Scientist: The target is the DUF1883 domain-containing protein from Enterobacter bugandensis: MDNVVAEKLFLKENDGVRVNSNDRCAIFLLNDFELNSFISALKRGMLTPVYQSTPVEVFSPSSEIWNVVICFQGAARKIRFNMERIESLD

The starting nanobody, numbered sequentially, is: QVQLQESGGGLVQPGGSLRLSCAASGFPFGILFMRWYRQAPGEEREFVAFISFDVDDINYADSVKGRFTISRDNGKNTLYLQMNSLKPEDTAVYFCVALQNPGQMSWGQGTQVTVSS

Here is the predicted structure of the unmutated complex.
Amino acid sequence: MDNVVAEKLFLKENDGVRVNSNDRCAIFLLNDFELNSFISALKRGMLTPVYQSTPVEVFSPSSEIWNVVICFQGAARKIRFNMERIESLD
Amino acid sequence: QVQLQESGGGLVQPGGSLRLSCAASGFPFGILFMRWYRQAPGEEREFVAFISFDVDDINYADSVKGRFTISRDNGKNTLYLQMNSLKPEDTAVYFCVALQNPGQMSWGQGTQVTVSS
């Protein structure tokens, strides 16, 4: 998918990720099994992400290696983004 | 937004069974995946089981595989966790978690499961 990027990242419980972009996006934290289900659903048109204006943030429910999946709306001619880690203060 | 309400926890002897329920209310269109997590005292949260609502995929943590069964009722937006052959190590607060479109996670309040040896 042209508008989908994925990157593996370790996140501690309650840590998060922030994405800034010139395009609207949705961010999902998925383990390897969920990633396969998610990509299959996207390809089959069984889900459509609800895109939001950046910054967009998601937070980890547990300490594990996640697939950080960013789905862009694709309105920008050239998508530019960065991804920042957020450390929880609790 | 989505609200999650867990039930079915309790005190049980080793080898016993419990069935946990998680009722999801709100806009079901937005729910992509449902998960069970658990947290024992002094421990970090631990993944238990996963089910997709849209694609019928199911996976389990190795520690519960063969003993726990995740399922759902499509008509009621309810997630279940059937827990058999319970061990003292399964003692924890069990949480239902929903992954929503566009990536928000909603948590239940948790239900206590205590397996006394």

Colleague: Every structure and binding outcome here is a computed prediction, not a measurement.

Scientist: What about N101D+M105H? Our Asn101 touches target Pro49 and Val50 and hydrogen-bonds to the Thr48 and Val50 backbone; our Met105 meets target Leu29 and Pro61.

Colleague: That design ranks lower than the start, which stays. Asp101 has no steady partner, and His105 keeps only Pro61. Binder Leu32 and Phe33 also lose contacts, suggesting a wider loosening.

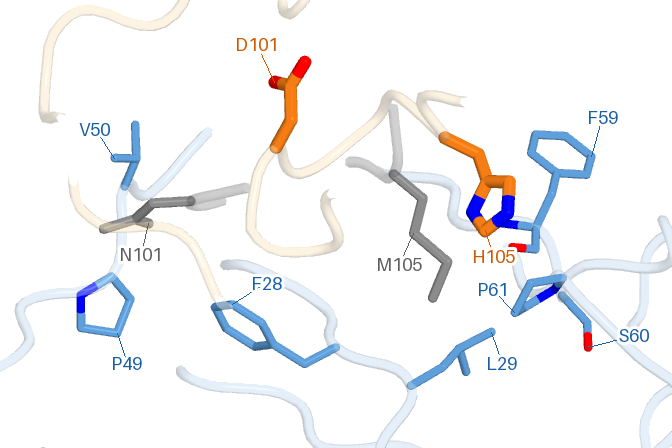
N101D+M105H near target Leu29, Val50 and Pro61, with old side chains gray, new ones orange and target residues blue. Only one of the repeated predictions is pictured each time, with dashes for its possible hydrogen bonds; only those that persist from model to model count as bonds in the text.

Scientist: And P102T+M105H? Our Pro102 lies against target Val50 and Gln52.

Colleague: Computed binding goes up, making this the incumbent. Thr102 keeps Val50, and His105 holds target Leu29 and Pro61. Our Phe29 reaches Val50, while our Asn101 trades several contacts for a backbone-to-backbone hydrogen bond there. CDR3 may sit better, though neither swap is isolated.

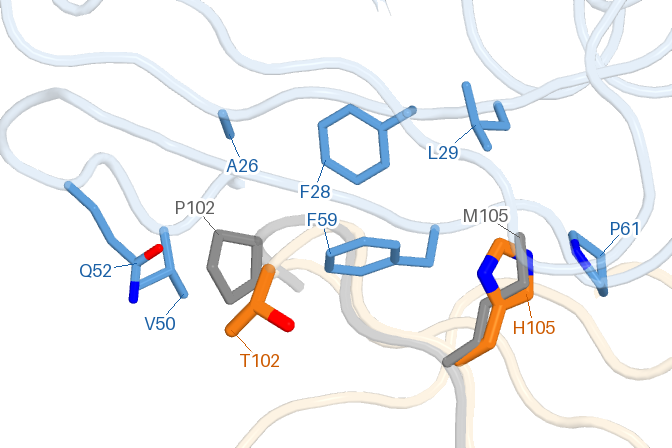
P102T+M105H near target Leu29, Val50, Gln52 and Pro61.

Scientist: What does N101D do alone? Asn101 now bonds to the target backbone at Thr48 and Val50.

Colleague: It is expected to help, and is kept. Asp101 loses the Thr48 bond but keeps the Val50 bond and rests against that residue, perhaps a closer fit in this setting.

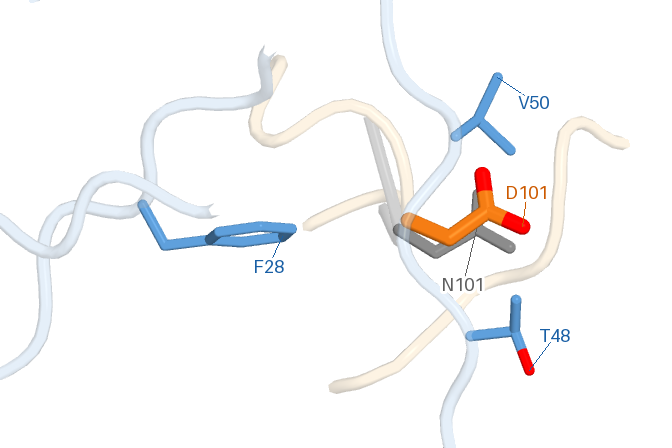
N101D near target Phe28, Thr48 and Val50.

Scientist: Take I58M+G103M. Ile58 grazes target Phe33, and Gly103 skims target Ile27, Phe28 and Val58.

Colleague: It ranks far below the incumbent. Met58 has no lasting contact. Met103 presses against target Ala26, Ile27, Phe28 and Val56, but our Gln104 loses its bond to the target's Glu57 backbone. The added bulk may displace the loop.

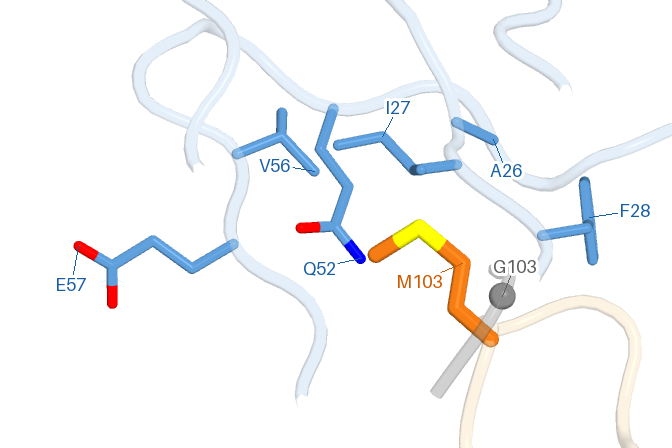
G103M near target Ala26, Ile27, Phe28 and Val56.

Scientist: How about P28V+F53I+I58L? Pro28 and Phe53 have no steady target contact, and Ile58 just brushes target Phe33.

Colleague: This design ranks higher, so all three carry forward. Val28 and Ile53 remain out of contact and Leu58 still brushes Phe33, leaving the gain unexplained.

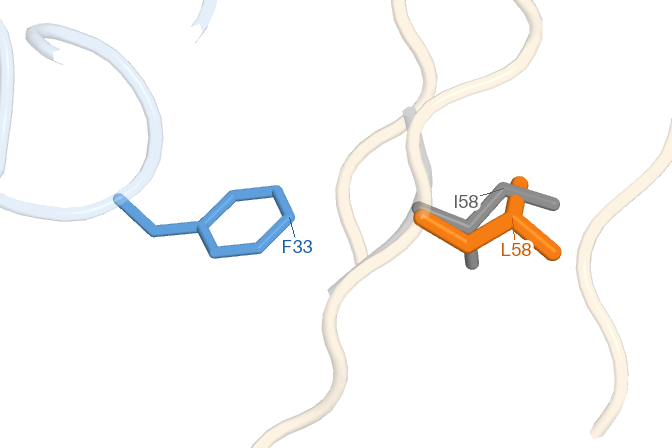
I58L beside target Phe33.

Scientist: And L32I+Q100L? Leu32 sits against target Phe28 and Leu47, while Gln100 scarcely reaches Phe28.

Colleague: By the model it is more likely to bind, and becomes the incumbent. Ile32 keeps both partners and adds target Phe38; Leu100 stays marginal. Isoleucine's branching may suit this hydrophobic patch, though either swap could contribute.

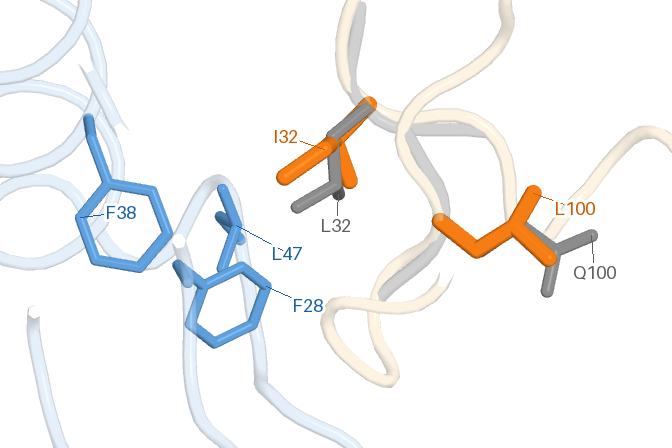
L32I+Q100L near target Phe28, Phe38 and Leu47.

Scientist: What of L58Y, where leucine grazes target Phe33?

Colleague: Computed binding is about level, so Leu58 stays. Tyrosine also only grazes Phe33, so its ring apparently adds little.

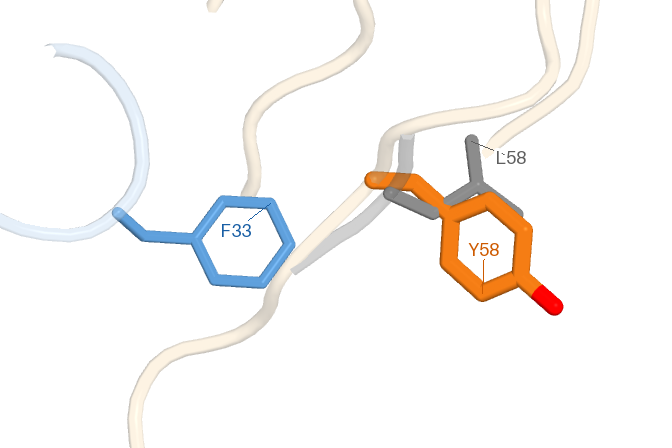
L58Y beside target Phe33.

Scientist: Consider D101Y+H105Y. Asp101 touches target Val50 and pairs with its backbone; His105 bonds to the target's Phe59 backbone and contacts Pro61.

Colleague: Computed binding goes down sharply, and the incumbent stands. Tyr101 keeps the Val50 contacts and adds target Leu47. Tyr105 keeps Pro61 but moves its bond to the target's Leu29 backbone. One or both larger rings may strain the loop.

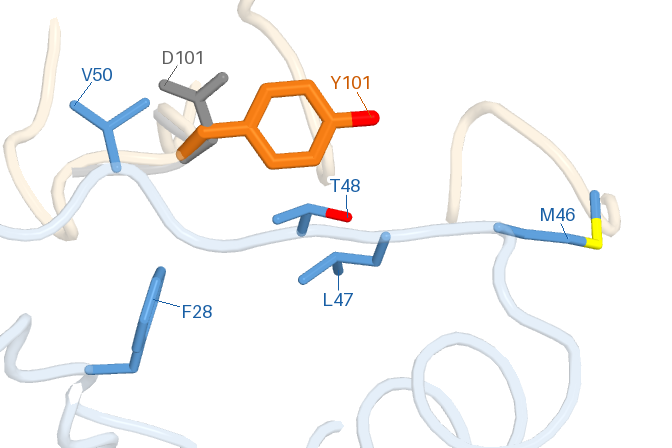
D101Y near target Leu47, Thr48 and Val50.

Scientist: And N59F+G103F? Asn59 contacts target Phe33, and Gly103 lightly meets the target's strands.

Colleague: The pair ranks far lower and is dropped. Our Phe59 retains that contact, while Phe103 spreads over target Ala26, Ile27, Phe28, Gln52, Val56 and Val58. Framework Arg45 loses hydrogen bonds to target Glu13 and Asn14, so the binder may be tilting.

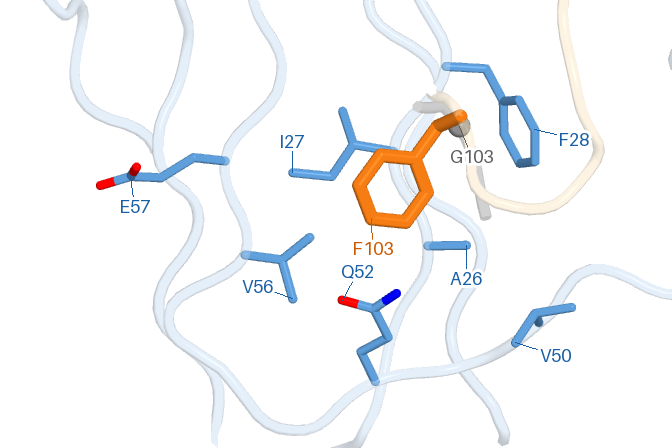
G103F near target Ala26, Phe28, Gln52 and Val56.

Scientist: What happens with D101N, restoring asparagine where aspartate holds target Val50?

Colleague: The ranking hardly moves, and Asp101 stays. Asparagine makes the same packing and backbone bond. Aspartate's earlier advantage therefore seems to depend on the surrounding sequence.

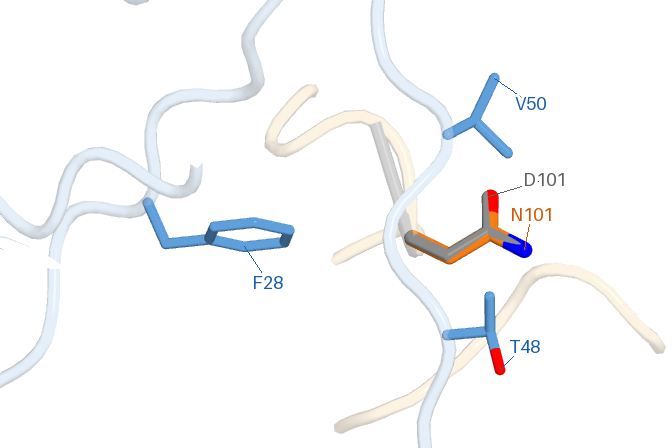
D101N near target Phe28, Thr48 and Val50.

Scientist: How does D54S+L58I fare? Asp54 forms a salt bridge with target Arg44, and Leu58 skims target Phe33.

Colleague: It is about as likely to bind, by the model, so neither swap is kept. Ser54 gives up the bridge and touches target Met46, while Ile58 remains peripheral. The bridge may be dispensable, or the new contact may compensate.

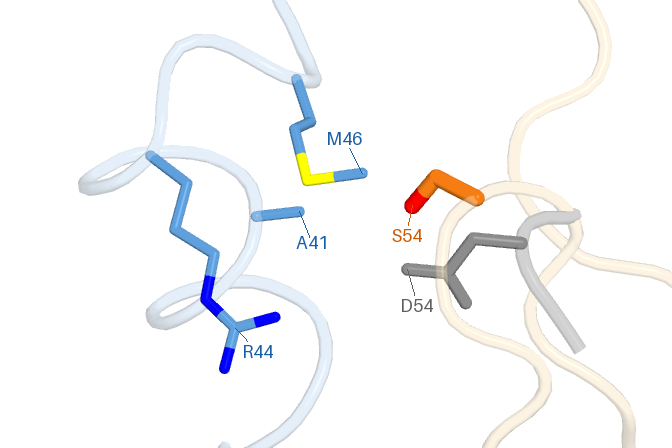
D54S near target Ala41, Arg44 and Met46.

Scientist: Take F50L+D56G+G103W. Phe50 rests on target Phe33 and Glu34, Asp56 has no steady partner, and Gly103 skims the strands.

Colleague: Together they are expected to hurt badly, and are discarded. Leu50 keeps both partners and Gly56 finds none. Trp103 covers the same patch as Phe103 and bonds to the target's Glu57 backbone, yet framework contacts with target Pro61 and Glu13 are lost. Again, bulk may shift the binder.

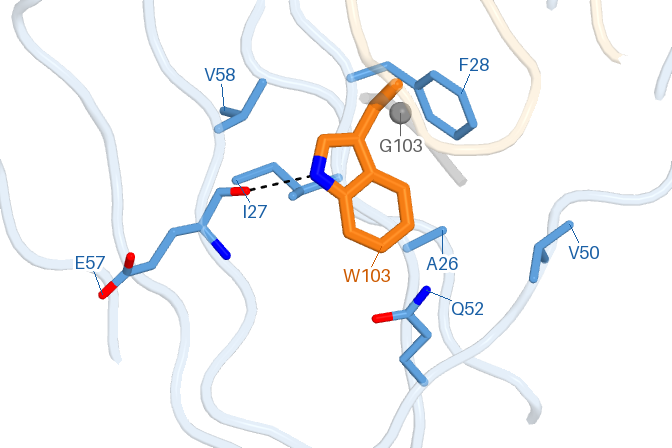
G103W near target Ile27, Phe28, Gln52 and Glu57.

Scientist: And F50P+D57E? Besides Phe50's contacts with the target helix, our Asp57 touches its Phe33 and Ser37, hydrogen-bonding to the serine.

Colleague: That ranks far lower, leaving the incumbent in place. Neither new residue holds a steady contact. Proline may distort the binder's backbone, and glutamate may be too long for the serine bond.

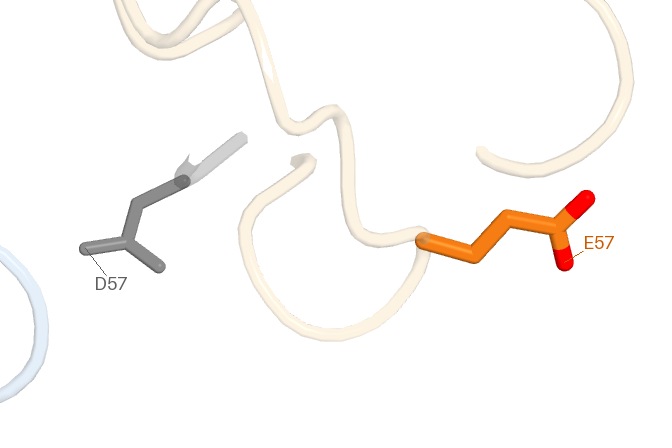
D57E, with the old binder laid onto the new pose and no target residue close enough to draw.

Scientist: What about F33I+D101N+T102N? Our Phe33 nestles among target Leu30, Glu34, Ser37 and Phe38; Asp101 and Thr102 both meet target Val50.

Colleague: The model finds it less likely to bind, so it is set aside. Ile33 keeps only Glu34, Asn101 keeps only the backbone bond, and Asn102 still touches Val50. Losing the aromatic ring is a plausible cause, though not an isolated one.

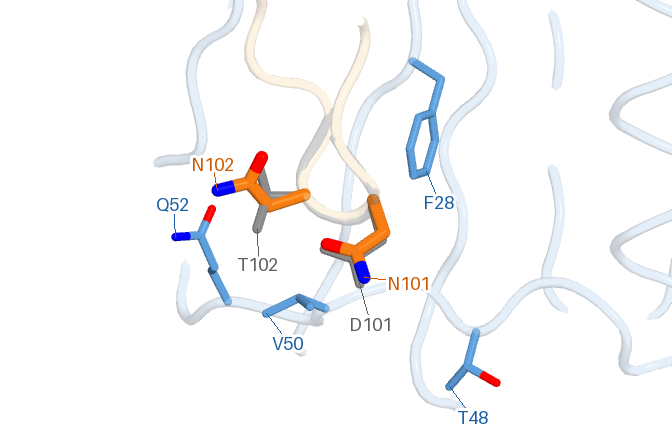
D101N+T102N near target Thr48, Val50 and Gln52.

Scientist: And D101P+T102V, replacing those same neighbors of target Val50?

Colleague: Computed binding falls steeply, and neither is retained. Pro101 preserves the Val50 contacts and Val102 adds target Gln52, but our Ile32 loses target Phe38. A stiffer loop might be responsible; the contacts explain little of so large a drop.

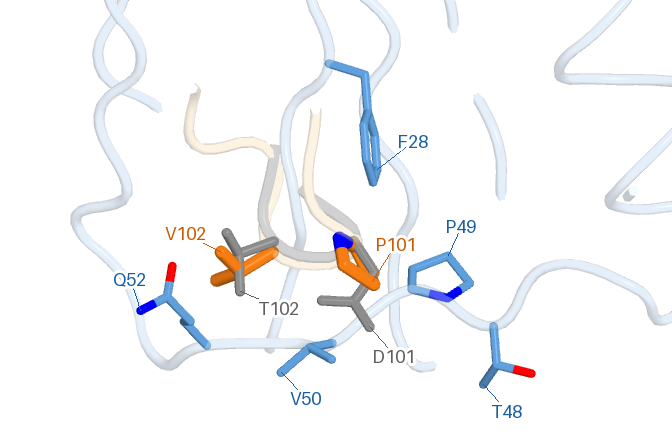
D101P+T102V near target Pro49, Val50 and Gln52.

Scientist: What does G103R do, where glycine brushes target Ile27, Phe28 and Val58?

Colleague: It ranks far lower, so glycine stays. Arg103 contacts target Ala26, Ile27 and Val56 and hydrogen-bonds to Gln52. Our Tyr37 leaves target Pro61 and Ser62 and bonds to Glu64. This lone swap supports the inference that a large residue at 103 disturbs the fit elsewhere.

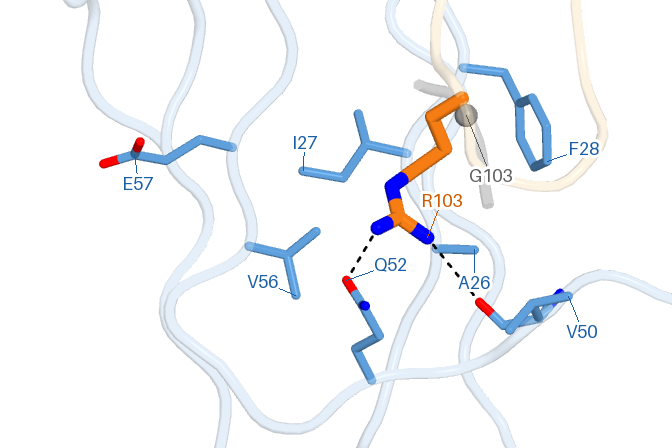
G103R near target Ala26, Ile27, Gln52 and Val56.

Scientist: Which design is best overall?

Colleague: The incumbent, P28V+L32I+F53I+I58L+Q100L+N101D+P102T+M105H, ranks far above the start and has a confidently predicted interface: QVQLQESGGGLVQPGGSLRLSCAASGFVFGIIFMRWYRQAPGEEREFVAFISIDVDDLNYADSVKGRFTISRDNGKNTLYLQMNSLKPEDTAVYFCVALLDTGQHSWGQGTQVTVSS

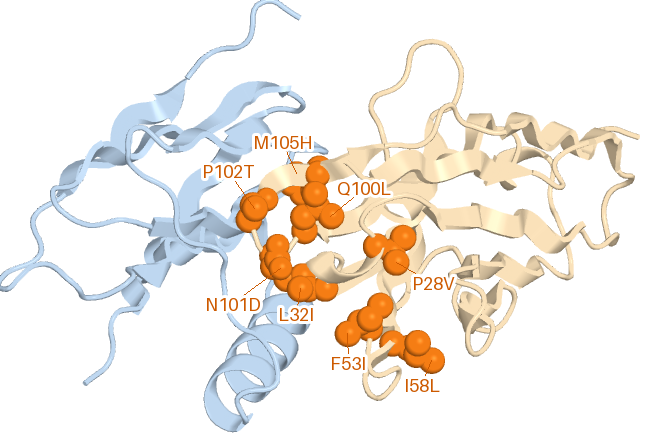
The final complex, with the target pale blue, the binder pale orange and side chains that differ from the start as orange spheres.

Scientist: So what does this target want from a binder?

Colleague: The predictions favor hydrophobic CDR1 side chains: a branched one at 32 against target Phe28, Phe38 and Leu47, and an aromatic one at 33 against the helix. Binder Phe50 and Asp57 add packing and a hydrogen bond on that helix. Binder Arg35 and Arg45, never varied, form salt bridges with target Glu34 and Glu13, respectively.

In CDR3, they favor aspartate or asparagine at 101 and threonine at 102 beside target Val50, glycine at 103, and histidine at 105 beside target Pro61. Binder positions 54 and 58 look more tolerant. They argue against bulk at 103, however many contacts it adds. With less certainty, because those swaps come in combinations, they also disfavor proline at 50 or 101, tyrosines at 101 and 105, a longer acid at 57, and losing the ring at 33.